Mutating a nanobody against a bacterial immunity protein

The target was a bacterial Immunity MXAN-0049 protein domain-containing protein, and the starting design was a 121-residue nanobody. All structures and binding effects described here were computed, and none was measured.

Target sequence: MQKLLFPDIKKTPNITLSDKASCYEMIWEDGGHIDQNIYDLSNLEFICEGPPPKKKIDLLISDIGCPLVSERLKDKLQEEKIENIHFYPAQVLNSYNKDHYSNFYALNISKLESCIDTEQSEFKGRIINGKLRGIRRINKLILQPTTSAICRVTFFRRLIVVSDLALTVFNDSSFSGIKLIEPRRWDGFRGEKQ

Starting nanobody: QVQLQESGGGLVQPGGSLRLSCAASGRPFSIYEMSWFRQAPGKEREFVATAGRWEGETFYADSVQGRFTVSRDNAKNTVYLQMNSLKPEDTAVYYCAIEKIYSGHPPETYWGQGTQVTVSS

Predicted complex (target, then binder):
């Protein structure tokens, strides 16, 4: 079983990359390894917009598509030996006075899979010589089996697909701020079809 | 707040060419999906082209495929629409649009003011 990983938009605030941070926007969706000879990840800083949530939150996703996980969620993912993930310390500051809100870890997913079933899915795409070259919008998502328990999706990299042990970890009700969406019920943005 | 500044519209003969530009201000351009839409008199606004965030990801409406080319320059925060082999049916107000990927629900779309393109002899 595969599900789409999103923040629970009813419980989680908007998170933006700090104006003071380097602009490494695209690397978190790439589905590849981050070359630290090129990218300095030692001082990642994000802003929690609006009043910080009263409850502890374990998953946030920033405006640059970078997932942010709590230490305990990171530790659980490492304990279960989930492959193709990497963690980098990140600070989240509150927008009112820039005080420290919480420590998080930026999550990089170093696996990109061609798991969209292009025959059963409904989408607006670019096809050249009978081959799919890109997808602009997805109206109905059907997935092929994946090889990694967590991955980014070829042609639609904003998606994070979780299965197997990763799905079990993210489905644990002791973690907060997580929304797991069945691909067929996905509205094409960050929610479910009505 | 993102602001969009469009230019390059005008009057051109059938078979002619125009190049539209749309400059965006605000956060780095690479986090936005950039699109062109058009609206002819008496019709609904329709999709023309998208410059996706990833290199080589371009999308076109069937009616403009092969005649129009969309591109973007992230260093200049600018998207372009090169329009060749223009036809009278291409006459419309052309709008630049930016869609935030990770905005709230529903997603936010920002629109330019529009630029008139008229294809007439």
């Amino acid at each position: 079983m595969q599900k789409l990983l999103f923040p629970d938009i009813k419980k989680t605030p908007n998170i933006t990359l700090s104006d003071k941070a380097s602009c490494y926007e695209m690397i978190w969706e790439d589905g590849g390894h981050i070359d630290q000879n090129i990218y300095d990840l030692s001082n990642l800083e994000f802003i929690c917009e609006g009043p910080p949530p009263k409850k502890k939150i374990d998953l946030l996703i920033s405006d640059i598509g970078c997932p942010l996980v709590s230490e305990r969620l990171k530790d659980k993912l490492q304990e279960e030996k989930i492959e193709n993930i990497h963690f980098y310390p990140a600070q989240v500051l509150n927008s009112y006075n820039k005080d420290h809100y919480s420590n998080f870890y930026a999550l990089n997913i170093s696996k990109l899979e061609s798991c969209i079933d292009t025959e059963q899915s409904e989408f607006k795409g670019r096809i050249i010589n009978g081959k799919l070259r890109g997808i602009r919008r997805i109206n109905k998502l059907i997935l092929q089996p994946t090889t990694s328990a967590i991955c980014r999706v070829t042609f639609f990299r904003r998606l994070i697909v979780v299965s197997d042990l990763a799905l079990t970890v993210f489905n644990d009700s002791s973690f907060s701020g997580i929304k797991l969406i069945e691909p067929r019920r996905w509205d094409g943005f960050r929610g479910e079809k009505q | 707040q993102v602001q969009l500044q469009e230019s390059g519209g005008g009057l051109v003969q059938p078979g002619g060419s125009l190049r539209l530009s749309c400059a965006a201000s605000g956060r780095p351009f690479s986090i936005y999906e950039m699109s062109w839409f058009r609206q002819a008199p008496g019709k609904e606004r329709e999709f023309v082209a998208t410059a996706g965030r990833w290199e080589g990801e371009t999308f076109y409406a069937d009616s403009v495929q092969g005649r129009f080319t969309v591109s973007r320059d992230n260093a200049k925060n600018t998207v372009y629409l090169q329009m060749n082999s223009l036809k009278p049916e291409d006459t419309a107000v052309y709008y630049c649009a930016i869609e935030k990927i990770y905005s709230g629900h529903p997603p936010e779309t920002y629109w330019g003011q529009g630029t008139q393109v008229t294809v007439s002899s």

Residues are numbered sequentially along each chain, without an antibody scheme. All three binding loops of the nanobody met the target. In CDR1, Arg27 paired with target Asp63, and Pro28 rested on target Glu25. In CDR2, Arg53 and Trp54 lay against target Met26 and Glu29, while Phe59 covered target Arg126 and Gly134 to Arg136. In CDR3, Tyr102 sat among target Glu29, Ile61 and Asp63 to Gly65, and His105 and Pro107 reached target Asp187 and Phe189, respectively. Each candidate was made from the best design so far, called the parent, and compared with it.

The first candidate changed proline 28 to glycine and tryptophan 54 to tyrosine, and was predicted to perform better than the starting design. Gly28 gave up the contact with target Glu25. Tyr54 no longer touched target Met26 or Asp30, but still lay against Glu29 and Arg157 and added a hydrogen bond to Glu29, an acid well suited to a tyrosine hydroxyl. Binder Ile31 gained contact with target Asp63 as Arg27 lost its salt bridge there. Neither mutation could be credited alone, and both were carried into the new parent.

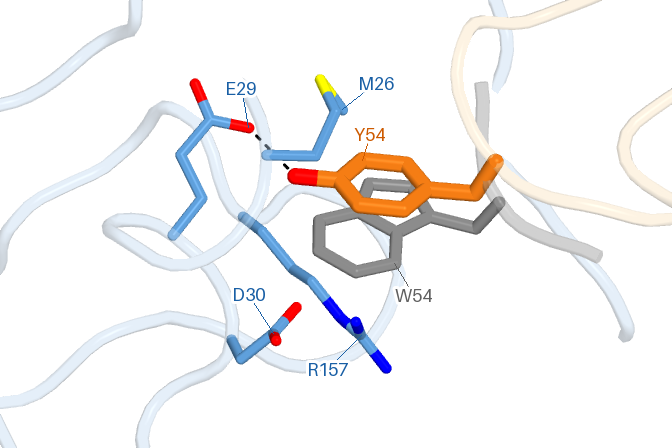
Tryptophan 54 to tyrosine beside target Met26, Glu29, Asp30 and Arg157, with the old side chain gray, the new one orange and target residues blue. The close-ups each come from a single predicted structure, whose polar contacts are dashed; only those that persist from model to model count as bonds in the text.

Mutating glycine 104 to methionine in CDR3 made the nanobody bind far worse by prediction. The backbone of Gly104 had hydrogen-bonded to target Arg190, whereas the mutant could not be placed reliably. Glycine permits close approach and unusual backbone angles, either of which methionine may have prevented.

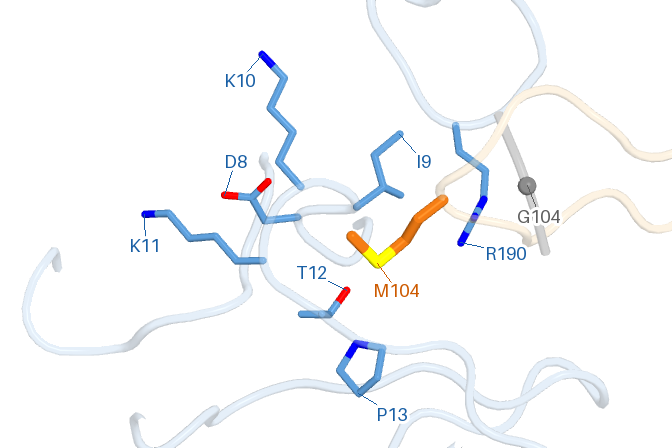
Glycine 104 to methionine, overlaid on the parent's pose, near target Asp8 to Pro13 and Arg190.

In the same loop, histidine 105 to arginine reduced predicted binding. His105 had lain against target Ile9 and Arg190 and hydrogen-bonded to Asp187. Although arginine could in principle pair with that acid, it bonded to the backbone of target Thr12 instead. Binder Tyr102 also lost its contacts with target Glu29 and Ile61, suggesting that the compact histidine helped seat the whole loop.

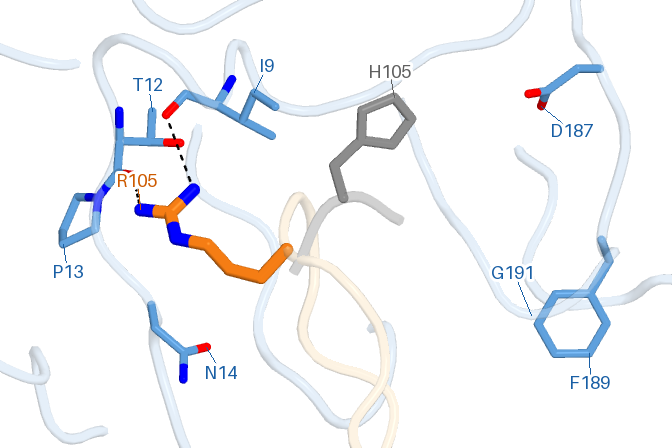
Histidine 105 to arginine among target Ile9, Thr12, Asn14 and Asp187.

The substitution of serine 103 to phenylalanine sharply lowered the expected affinity. Ser103 had only grazed target Asn14 and Arg190, and the mutant yielded no dependable model of the complex. Sparse contacts need not mean spare room, and the ring was probably too bulky for this part of CDR3.

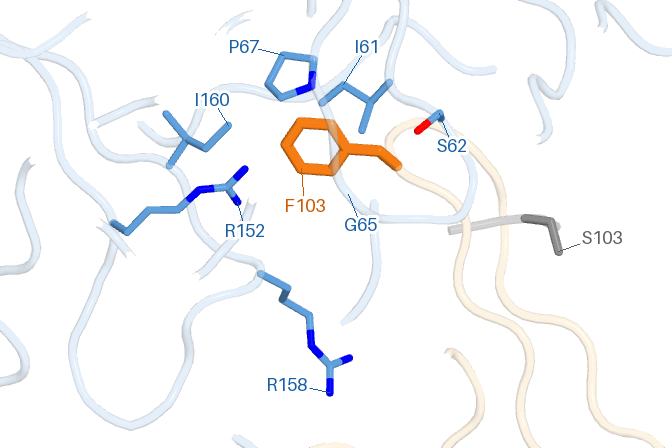
Serine 103 to phenylalanine, overlaid on the parent's pose, near target Ile61, Gly65 and Arg158.

A candidate combining arginine 53 to tyrosine with serine 103 to tyrosine was predicted to perform far worse than the parent. Tyr53 replaced a salt bridge to target Glu29 with a hydrogen bond, while removing a positive charge near target Arg158. Tyr103 packed widely against target Phe6, Pro7, Ile61, Gly65 and Arg158. However, the nanobody shifted, and although new polar contacts formed, binder Tyr102 lost its hydrogen bond to target Glu29 and Ile101 left Arg158. The new contacts apparently did not repay the disturbance.

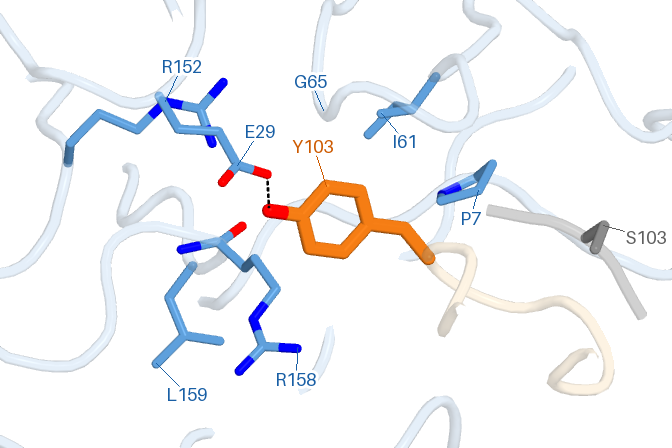
Serine 103 to tyrosine, with the old binder overlaid on the new pose, near target Pro7, Ile61, Gly65 and Arg158.

Changing arginine 27 to histidine together with threonine 58 to glutamate made the modelled binding worse. In the parent, Arg27 had hydrogen-bonded to the backbone of target Leu17 and formed a salt bridge with Asp19, which the shorter histidine merely brushed. Glu58 turned a faint contact with target Arg126 into a salt bridge, while binder Gly104 lost its bond to target Arg190. The new charge pair may have been worth less than the interactions surrendered.

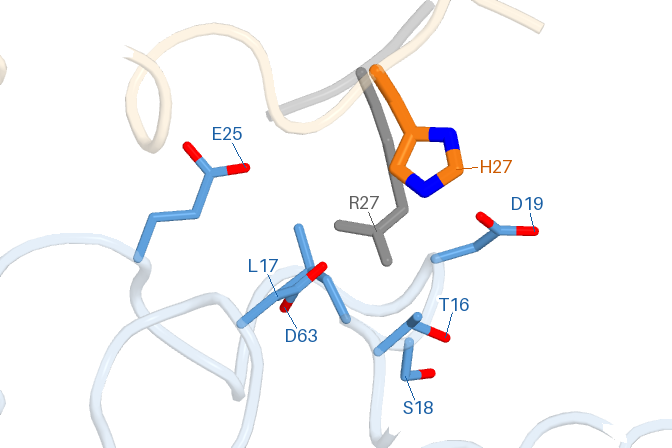
Arginine 27 to histidine near target Leu17, Ser18, Asp19 and Asp63.

Serine 103 to glutamate greatly reduced predicted binding. The light contacts of serine with target Asn14 and Arg190 gave way to a complex with no trustworthy arrangement. A charge may have been unwelcome here, but size was the simpler inference, since phenylalanine, tyrosine and glutamate were all larger than serine.

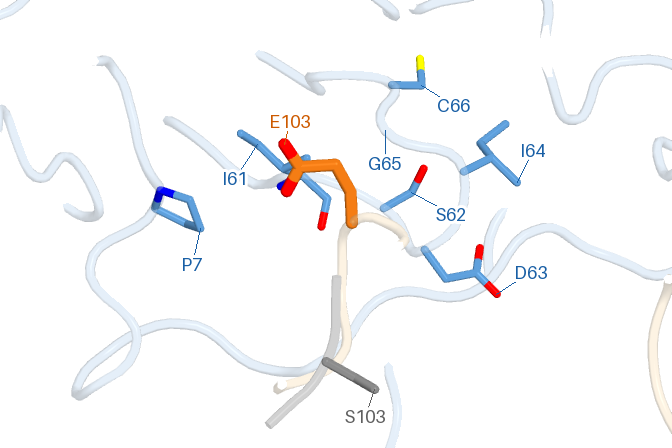
Serine 103 to glutamate, overlaid on the parent's pose, near target Pro7 and Ile61 to Cys66.

Further along CDR3, proline 107 to alanine lowered the computed affinity. Both residues touched target Phe189, but binder His105 lost contact with target Ile9 in the mutant. Proline stacks well on aromatic rings and restrains the backbone, so alanine may have offered less surface and left the loop looser.

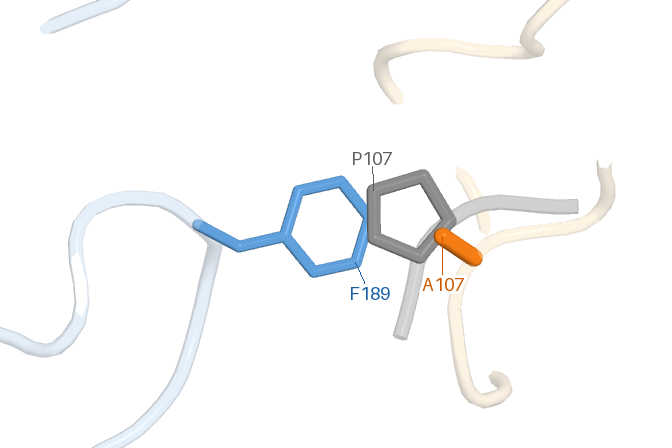
Proline 107 to alanine beside target Phe189.

With serine 30 to arginine and tyrosine 54 to glutamate, the candidate was expected to perform far worse than the parent. No convincing binding mode emerged. Ser30 had scarcely touched target Met26, whereas Tyr54 had packed against target Glu29 and Arg157 and hydrogen-bonded to the former. Glutamate could have been repelled by Glu29, though the long arginine might also have interfered.

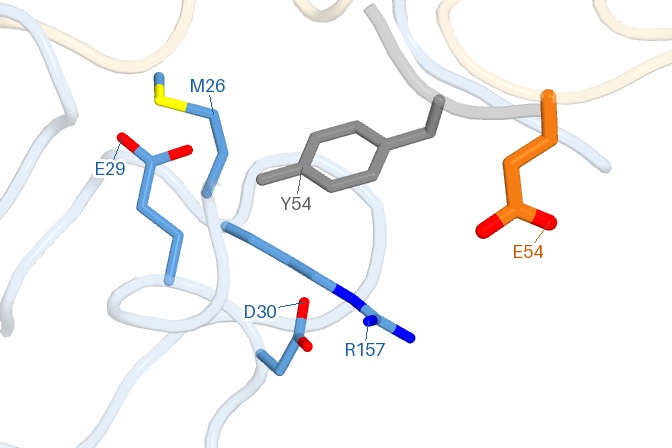
Tyrosine 54 to glutamate near target Met26, Glu29, Asp30 and Arg157.

Pairing glycine 28 to serine with tyrosine 54 to isoleucine made predicted binding far worse. Gly28 had held no lasting target contact, and the mutant's placement was too uncertain to interpret. Isoleucine, being branched and nonpolar, offered neither a flat ring nor a hydrogen-bond donor to target Glu29. That was a plausible cause, although an effect of Ser28 could not be excluded.

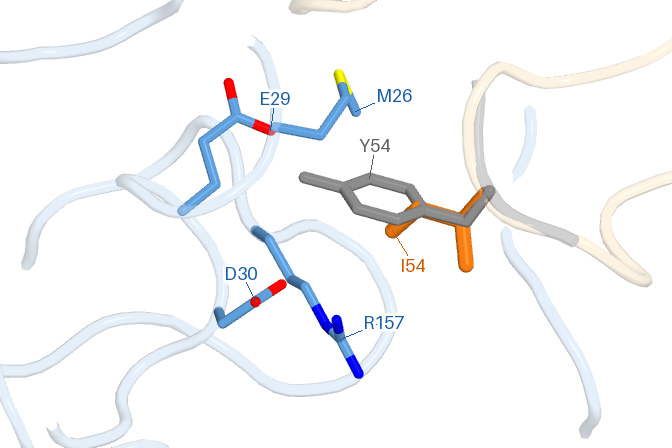
Tyrosine 54 to isoleucine, overlaid on the parent's pose, near target Met26, Glu29, Asp30 and Arg157.

Together, serine 30 to glycine and phenylalanine 59 to leucine markedly reduced modelled binding. The mutant lacked a credible position on the target. Ser30 had made little contact, but Phe59 had spread over target Gly125, Arg126, Gly134, Ile135 and Arg136. Glycines leave a strand's backbone accessible to a flat ring, which leucine may have been unable to imitate. The two mutations were not separated.

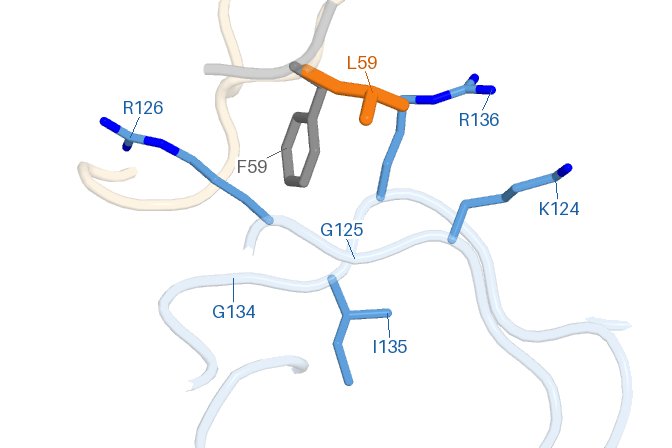
Phenylalanine 59 to leucine, overlaid on the parent's pose, near target Gly125, Arg126 and Gly134 to Arg136.

The substitution of isoleucine 101 to leucine in CDR3 was roughly neutral for predicted affinity. Both isomers packed against target Arg158, which binder Arg53 now also touched. The site seemed to accept either branching of a medium-sized nonpolar side chain, and the parent kept isoleucine.

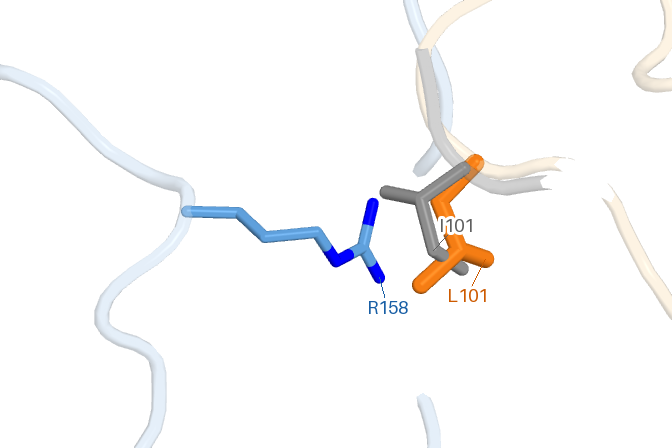
Isoleucine 101 to leucine beside target Arg158.

A candidate carrying glycine 56 to glutamate and phenylalanine 59 to lysine performed far worse than the parent in the calculations. Its orientation on the target was unresolved. Gly56 had hydrogen-bonded through its backbone to target Arg126, and a side chain may have distorted this stretch of CDR2. Lysine, meanwhile, replaced the ring with a positive charge likely to be repelled by target Arg126 and Arg136. Either change could have been responsible.

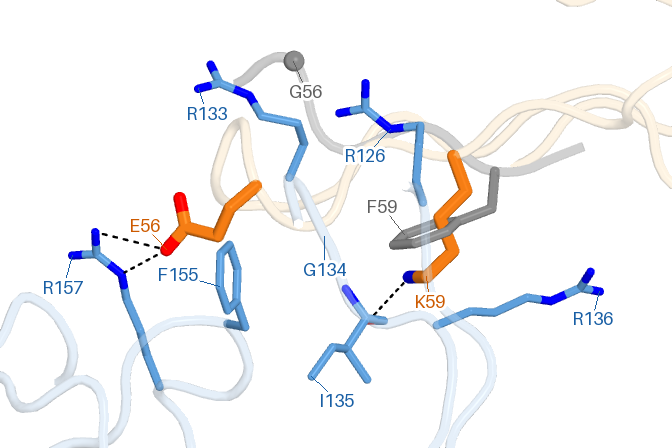
Glycine 56 to glutamate and phenylalanine 59 to lysine near target Arg126, Arg133, Arg136 and Arg157.

Mutating glycine 28 to leucine made the nanobody bind better by prediction. Where glycine had made no persistent contact, leucine packed against target Leu17 and Tyr24, and the other contacts were preserved. The gain probably came from covering this hydrophobic patch with a nonpolar side chain. This candidate became the parent.

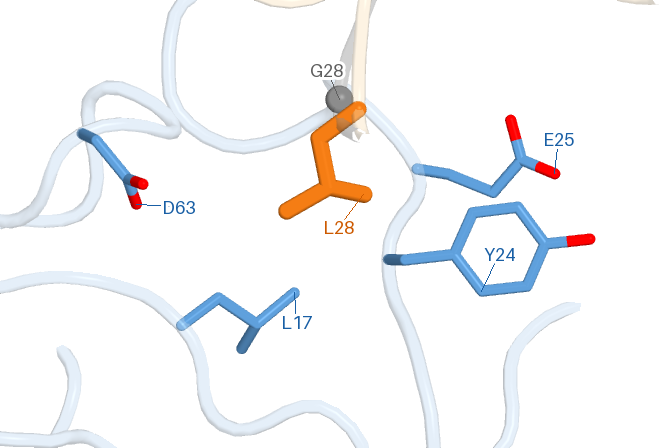
Glycine 28 to leucine near target Leu17, Tyr24, Glu25 and Asp63.

In this parent, phenylalanine 59 to tryptophan reduced expected binding. The larger ring retained target Gly125 and Gly134 to Arg136 and added Arg126. Binder Thr50 also gained a hydrogen bond to target Arg136, and Tyr54 reached target Met26. These contacts looked favorable and did not explain the decline.

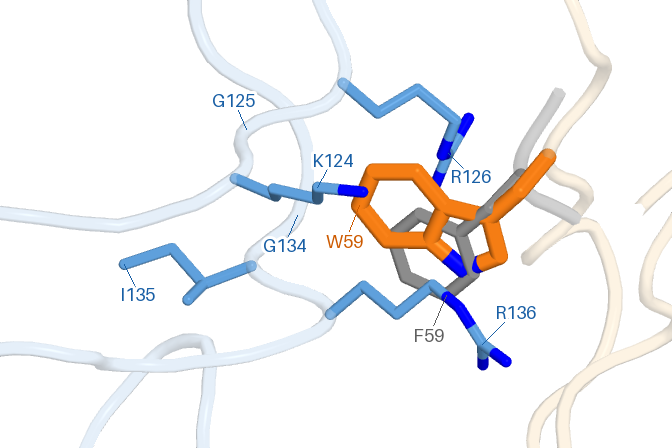
Phenylalanine 59 to tryptophan near target Gly125, Arg126 and Gly134 to Arg136.

The substitution of tyrosine 102 to aspartate severely lowered predicted affinity. Tyr102 had hydrogen-bonded to target Glu29, packed against Ile61, Ser62, Asp63 and Gly65, and bonded through its backbone to Arg190. The mutant could not be positioned with any certainty. Aspartate presumably left the ring's space unfilled while bringing a negative charge toward target Glu29 and Asp63.

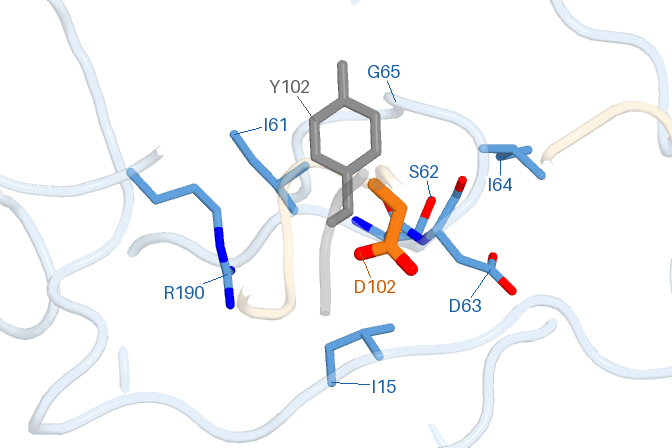
Tyrosine 102 to aspartate, overlaid on the parent's pose, near target Ile61 to Gly65 and Arg190.

The best design overall differed from the start by proline 28 to leucine and tryptophan 54 to tyrosine. It was predicted to bind far better than the starting nanobody, although its modelled interface carried only moderate confidence.

Final nanobody: QVQLQESGGGLVQPGGSLRLSCAASGRLFSIYEMSWFRQAPGKEREFVATAGRYEGETFYADSVQGRFTVSRDNAKNTVYLQMNSLKPEDTAVYYCAIEKIYSGHPPETYWGQGTQVTVSS

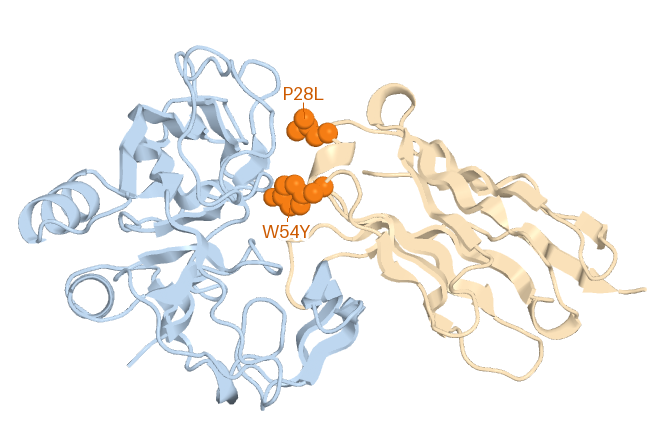
The final complex, with the target pale blue, the binder pale orange and the side chains that differ from the start as orange spheres.

For this target, the predictions favored a nonpolar leucine at binder position 28 to cover target Leu17 and Tyr24, and tyrosines at 54 and 102 to combine ring packing with hydrogen bonds to target Glu29. Phenylalanine suited position 59, over the target strands bearing Gly125 and Gly134. In CDR3 they favored isoleucine or leucine at 101, a small serine at 103, glycine at 104, histidine at 105 facing target Asp187, and proline at 107 against target Phe189. The best design also kept Arg27 near target Asp19, Arg53 paired with target Glu29, and Glu33 and Glu99 paired with target Arg137, though none of these was mutated alone.

The predictions argued against larger side chains at 103 and 104, aspartate at 102 and tryptophan at 59. Less conclusively, because the mutations came in pairs, they disfavored removing the ring at 54 or 59. Added contacts did not ensure better predicted binding, and seemed most useful when they left the existing interface in place.